Mutating an antibody against an anti-sigma factor antagonist

The target is an anti-sigma factor antagonist from Micromonosporaceae: MAFDCTIERQDDRLVVVPEGDIDVASAAAMRQVLQQIMDRREYHHIDVDMRAVTFLDSSGLGMFVAAHRAATARGVALRLIEPGPVVRMVLEVTNLNEVLTGTTAQPS

The starting antibody Fv, with heavy (HC) and light (LC) chains each numbered sequentially: VH: EVQLVQSGAEVKKPGSSVKVSCKASGYTFASQHFSWVRQAPGQGLEWMGEIIPVLGTTYYAQKFQGRVTITADESTSTAYMELSSLRSEDTAVYYCARPTNVVDVTLTYWGQGTLVTVSS VL: NFMLTQPHSVSESPGKTVTISCTRSSGSIGALYVQWYQQRPGSAPTTVIYRNDQRPSGVPDRFSGSIDSSSNSASLTISGLKTEDEADYYCQSFDSSLNALVFGGGTKLTVL

A model of the two together, with the target as the first chain:
Amino acid sequence: MAFDCTIERQDDRLVVVPEGDIDVASAAAMRQVLQQIMDRREYHHIDVDMRAVTFLDSSGLGMFVAAHRAATARGVALRLIEPGPVVRMVLEVTNLNEVLTGTTAQPS
Amino acid sequence: EVQLVQSGAEVKKPGSSVKVSCKASGYTFASQHFSWVRQAPGQGLEWMGEIIPVLGTTYYAQKFQGRVTITADESTSTAYMELSSLRSEDTAVYYCARPTNVVDVTLTYWGQGTLVTVSS
Amino acid sequence: NFMLTQPHSVSESPGKTVTISCTRSSGSIGALYVQWYQQRPGSAPTTVIYRNDQRPSGVPDRFSGSIDSSSNSASLTISGLKTEDEADYYCQSFDSSLNALVFGGGTKLTVL
């Protein structure tokens, strides 16, 4: 399946919309897109709309954790939004749902 | 309430290996994350690597690539750092540390440290 | 791949103010959050500043952090110095391309 990713701008927020499977190859491409957005320092909110994501493996999950760490280190709020049932299951069984969807209370 | 308790001091000969353990206790609300940081006598802090056990993925500092192995047993909340081919300059206090959550980049909790002495 | 450079030592009298610098070798210091740790002899480090300028609960407000884009450095400032502040101080950042923590070389603070 071909991986595709579109970007929509809303003021200081970007919505990144991946489509298809997020596996080792597409995760790397998506990581680079997120890195470039964060390096520009123009946006403090990045939403990754997951509704069109059909598959998420450990490579994709690891990429989102790494991207979220990079965002946290930069003071950028990065969140996965609209996860479908398969993605929700993966996030719940790994205990990463709160951290990656942005519903996590900041521990302090 | 969160505590990291490390294994005791070790004396090793050059060329051998050492394996230090770090047990986390207290309740957490996120997936486990363990970093290892060492400090030679009179020297600075040096990041060695980390593990996020649920992902099974490890990251190592380039300096230690090939000599360090970091593993974890999630069921016992215990991480391990093994350093092989020991030399005298590996004499150091080895710390485990972790952030508040798996994506944070601040090391909030630190173990008490484990002194490893490498001498002939 | 970047390095964080700190002065080896600084000293100052009780009641005075000291500033410890942390200079980034390549790339912008402001691109990534900087943390500061205090380490007393024989003890593990503790966080005194995170996310450039935030204090954890229990850290006195005489500790502050800042970023200076022109010198490409972060600074830890301690006002109203007390003898208990005598310690080693480390800055730390995160290299997202290597997924690695980067520590500065450390600064020994002596309170005379």

All structures and binding outcomes here are computed predictions, and none comes from an experiment.

What does HC V54Y do to binding? Prediction: it reduces it. In the starting design, this CDR-H2 valine rests against target T94. With tyrosine, no reliable bound structure emerges, so the ring may be too large for the spot.

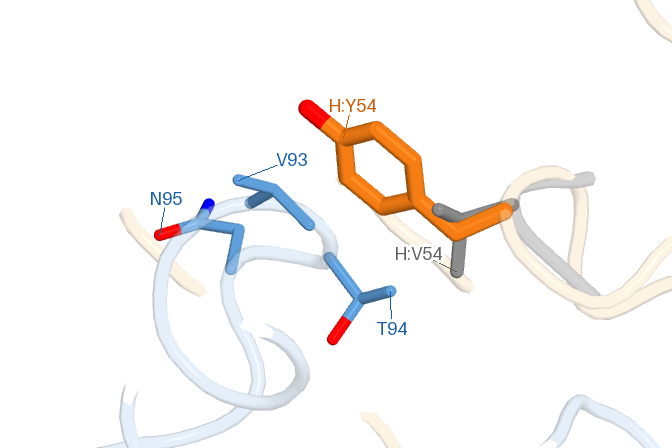
HC V54Y, with the old side chain in gray, the new one in orange and target V93, T94 and N95 in blue. Each close-up shows one of several predicted models, with close polar atoms joined by dashes; a bond that most other predictions lack is treated as absent in the text.

Which way does binding move with HC V103Y? Prediction: sharply downward. This CDR-H3 valine sits against target H68, R69 and V99, all in helices. Tyrosine leaves the complex without a convincing arrangement, suggesting that the space suits a compact side chain.

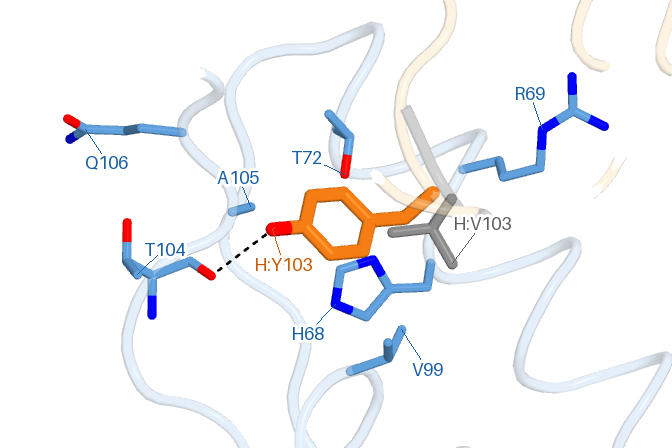
HC V103Y beside target H68, R69, T72 and V99.

Would HC D104Y be a step backward? Prediction: yes, binding worsens greatly. The aspartate only grazes target R69 and T72, yet the tyrosine variant cannot be placed with confidence. Such light contact does not explain the loss, though aspartate might help shape CDR-H3.

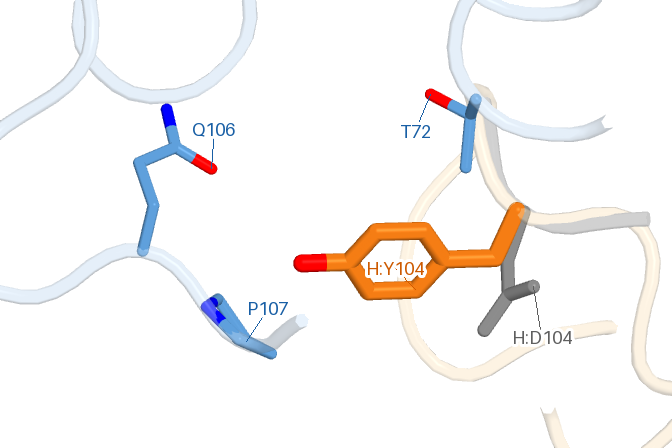
HC D104Y with target T72, Q106 and P107.

Does HC V102Y weaken the interaction? Prediction: yes, severely. This CDR-H3 valine brushes target R69, L96 and V99, while tyrosine yields no dependable binding mode. Light contact need not mean there is room for a ring.

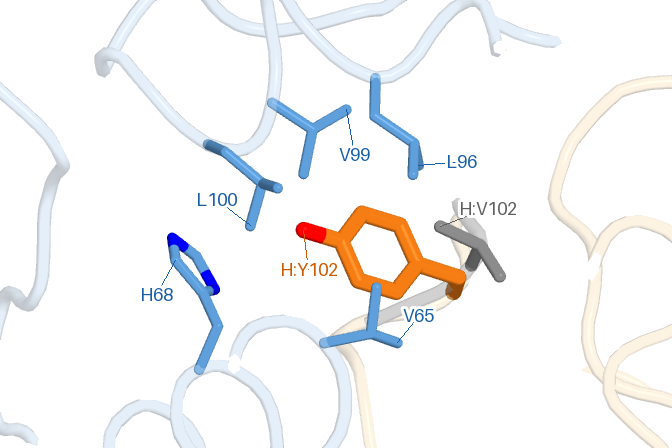
HC V102Y near target V65, H68, L96 and V99.

What is the outcome of HC V102Q? Prediction: a large reduction in binding. Glutamine is slimmer than tyrosine, but the bound structure is again uncertain. Its polar amide may be a poor substitute for valine beside the hydrophobic target residues L96 and V99.

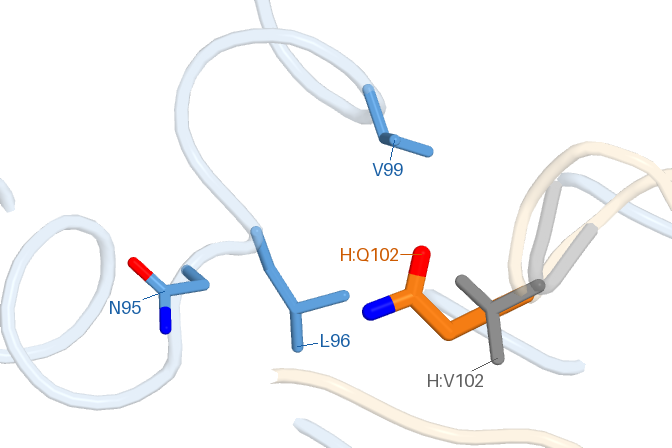
HC V102Q alongside target N95, L96 and V99.

In which direction does HC V102G take binding? Prediction: steeply downward. Removing the side chain also leaves no trustworthy complex, so crowding cannot be the whole story here. Valine probably supplies both a small hydrophobic surface and a backbone stiffness that glycine lacks.

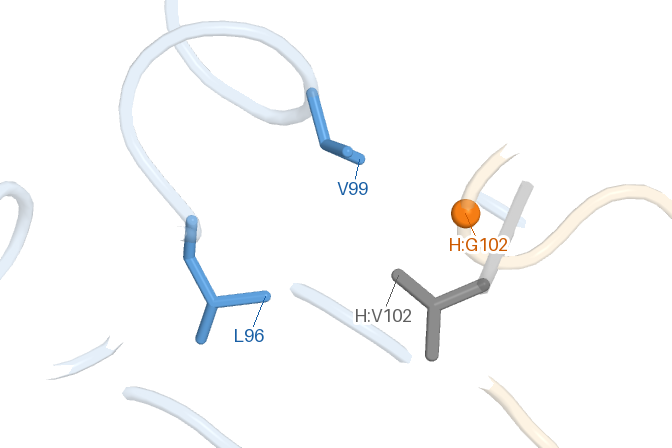
HC V102G with target L96 and V99.

Would LC Y33E set the binder back? Prediction: no, it is more like standing still. The CDR-L1 tyrosine lies against target T72, A73 and G75. Glutamate retains only the packing and backbone-to-backbone hydrogen bond with A73, while contacts elsewhere are both gained and lost. That bond needs no particular side chain, which may explain the tolerance. The tyrosine stays.

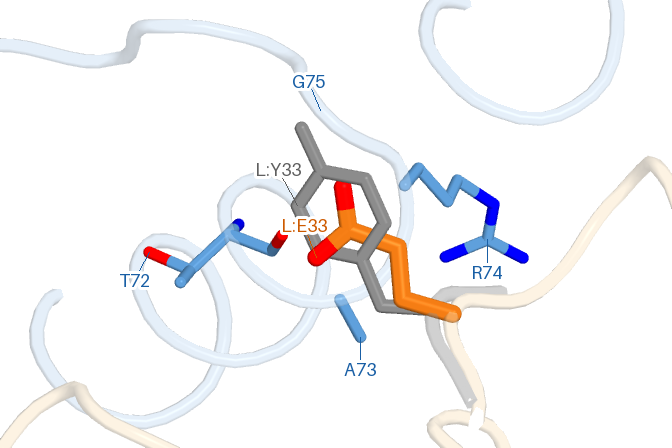
LC Y33E beside target T72, A73, R74 and G75.

Does LC F94Y loosen the interaction? Prediction: no, it is essentially unaffected. Either ring at this CDR-L3 position leans on target R69 and A73, and the added hydroxyl finds no apparent partner. The starting design remains the current lead.

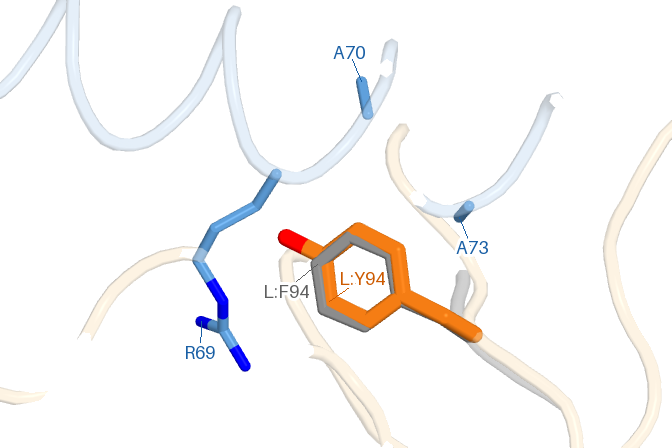
LC F94Y near target R69, A70 and A73.

What happens to binding with LC S96W? Prediction: it falls. The CDR-L3 serine touches target A70 and hydrogen-bonds to target R74. Tryptophan trades a small hydroxyl-bearing side chain for a large ring, and either the lost polarity or the bulk could explain why no clear binding mode appears.

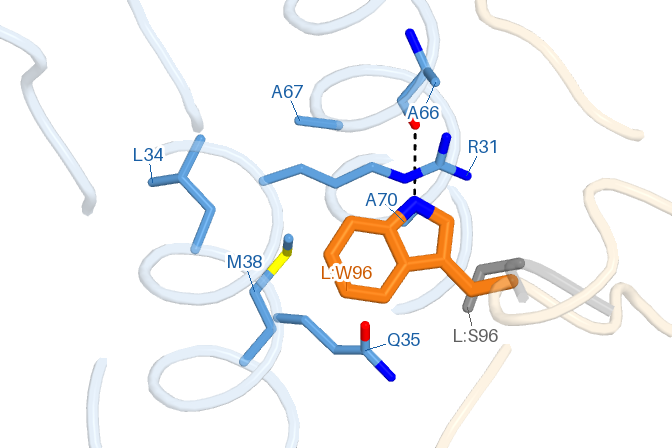
LC S96W with target R31, Q35, A66 and A70.

Which way does HC T100E shift binding? Prediction: upward. The CDR-H3 threonine has no lasting target contact, and glutamate only skims target P107. Elsewhere, HC S31 gains packing with target N95, HC I52 takes over target V65 from HC L55, and HC L55 picks up target S58. The benefit may therefore be indirect, through a reseating of the heavy chain. This variant becomes the current lead.

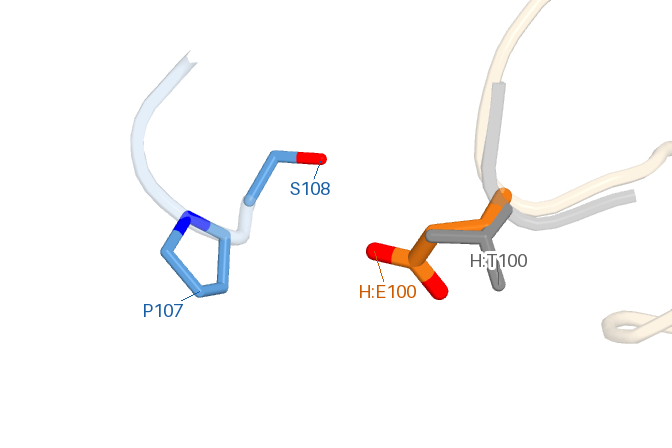
HC T100E alongside target P107 and S108.

Is HC V105T a step backward from the current lead? Prediction: yes, binding worsens. The CDR-H3 valine presses on target A73, whereas threonine hardly reaches target R69 and A73, and the packing gained with HC T100E disappears. The two side chains are similar in shape, so the likely problem is a hydroxyl where a methyl belongs.

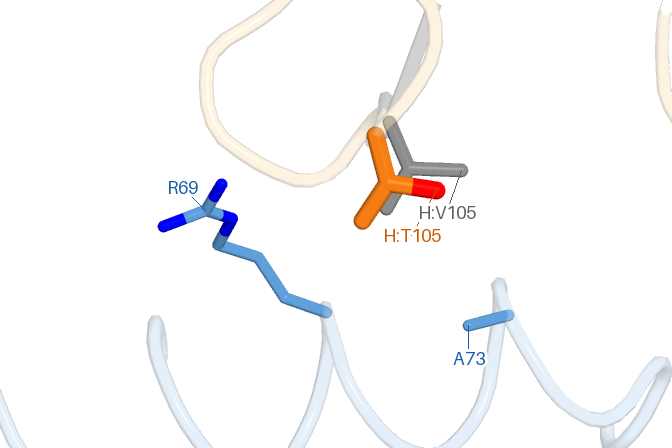
HC V105T beside target R69 and A73.

Does HC L55W weaken the hold on the target? Prediction: yes, greatly. The CDR-H2 leucine nestles among target S58, L61 and L96. Tryptophan is hydrophobic too, but gives no credible complex, probably because its rigid rings do not fit.

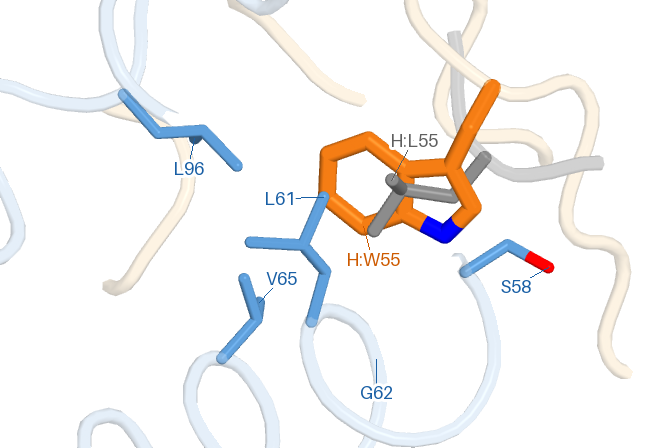
HC L55W with target S58, L61, V65 and L96.

What is the binding outcome of HC H33L? Prediction: an improvement. Both residues at this CDR-H1 position lie against target R69, so the contacts alone do not explain it. Leucine may better match the hydrocarbon stretch of the arginine. The mutation joins HC T100E in the current lead.

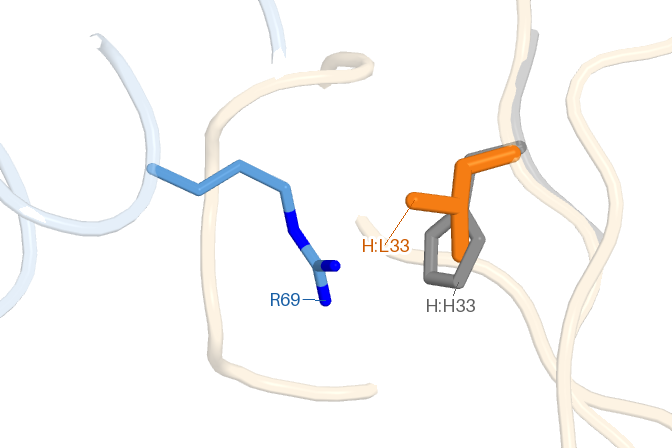
HC H33L next to target R69.

Where does binding go with HC S31I? Prediction: downward. The CDR-H1 serine rests against target N95, while isoleucine holds no consistent contact. A small polar residue seems a better neighbor for this loop asparagine.

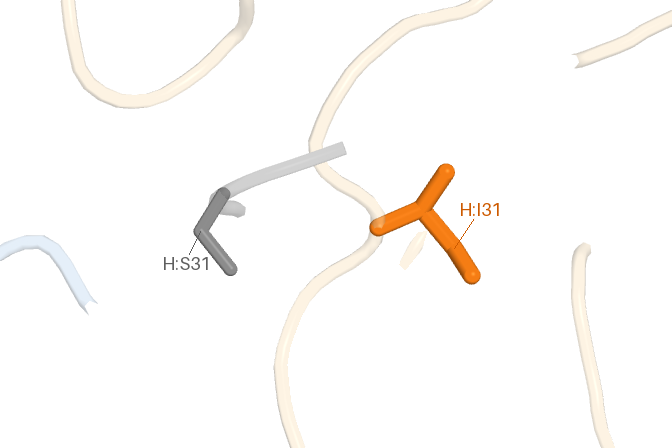
HC S31I, with the old binder overlaid on the new pose and no target residue close enough to draw.

Would HC V102W be a setback? Prediction: yes, a large one. In the current lead, the valine packs against target V99. Tryptophan leaves the bound arrangement in doubt, as tyrosine, glutamine and glycine do, which points to a need for a hydrophobic residue of about valine's size.

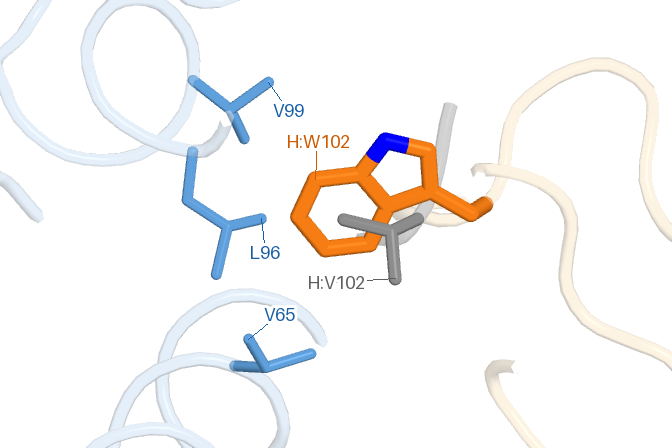
HC V102W near target V65, L96 and V99.

Does LC A31W weaken the interaction? Prediction: no, it tightens. The CDR-L1 alanine scarcely reaches target R41, A73 and R74, while tryptophan settles against R41, plausibly because a broad aromatic face suits arginine. HC S31 gains a hydrogen bond to target N95, HC V103 gains a backbone hydrogen bond to target T72, and HC V105 adds packing with target R69. In exchange, LC L32 loses its packing with target R74 and LC N99 its hydrogen bond to target R69. The mutation is carried into the current lead.

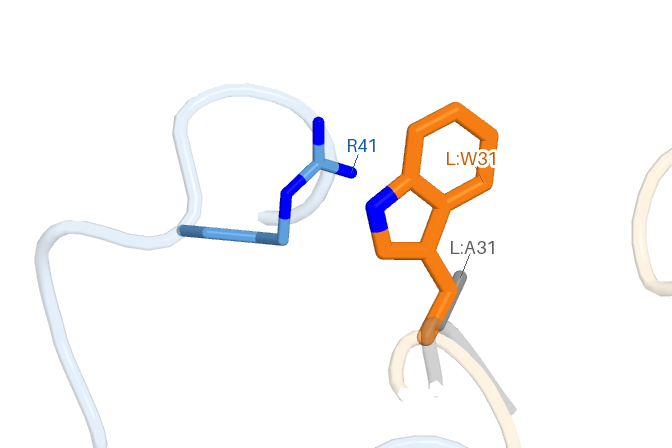
LC A31W beside target R41.

How does HC V105E affect binding? Prediction: a large reduction. Valine contacts target R69 and A73, but glutamate keeps only A73, and the backbone hydrogen bond between HC V103 and target T72 is lost. No salt bridge forms despite the nearby arginine. Together with the threonine result, this suggests a position that needs to stay nonpolar.

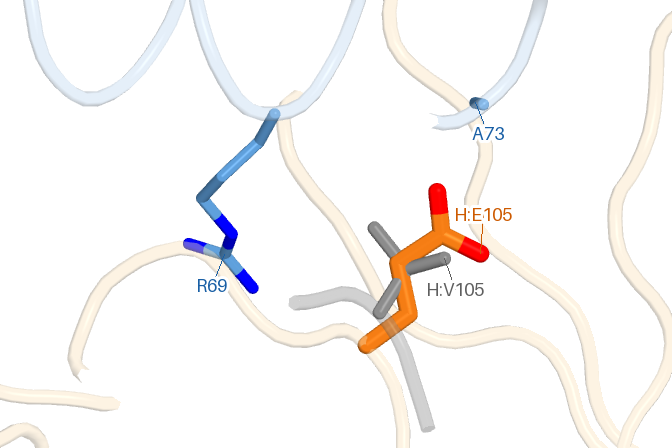
HC V105E with target R69 and A73.

The best design overall is HC H33L + HC T100E + LC A31W, with a confidently modelled interface and far better predicted binding than the start: VH: EVQLVQSGAEVKKPGSSVKVSCKASGYTFASQLFSWVRQAPGQGLEWMGEIIPVLGTTYYAQKFQGRVTITADESTSTAYMELSSLRSEDTAVYYCARPENVVDVTLTYWGQGTLVTVSS VL: NFMLTQPHSVSESPGKTVTISCTRSSGSIGWLYVQWYQQRPGSAPTTVIYRNDQRPSGVPDRFSGSIDSSSNSASLTISGLKTEDEADYYCQSFDSSLNALVFGGGTKLTVL

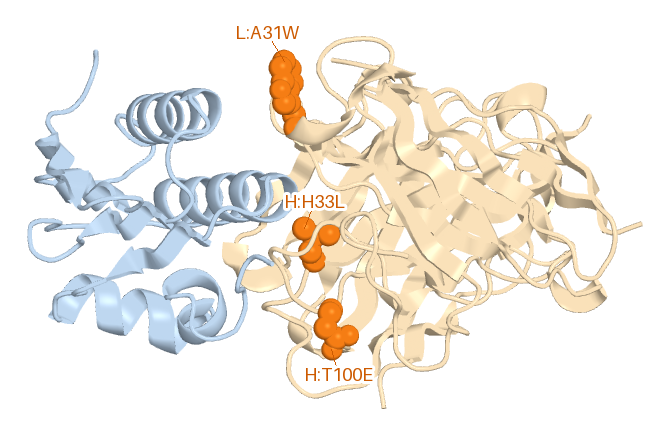
The whole final complex, with the target in pale blue, the binder in pale orange and the side chains that differ from the start as orange spheres.

The predictions favor a binder that closely surrounds target R69 and A73. HC E50 forms a salt bridge with R69, while HC L33, HC V103, HC V105 and LC F94 supply nonpolar packing along that helix. HC I52, HC V54, HC L55 and HC V102 cover the largely hydrophobic patch of target L61, V65, T94, L96 and V99, where modest aliphatic side chains appear to fit best.

Small polar residues are favored at HC S31 and LC S96, which hydrogen-bond to target N95 and R74 respectively. Tryptophan is favored at LC 31, facing target R41, and acidic residues at HC 100 and HC 104 despite little direct contact. LC 33 tolerates glutamate and LC 94 tyrosine, without gain.

The predictions argue against large rings at HC 54, HC 55, HC 102 to 104 and LC 96, isoleucine at HC 31, polar replacements at HC 102 or HC 105, and removing the side chain at HC 102.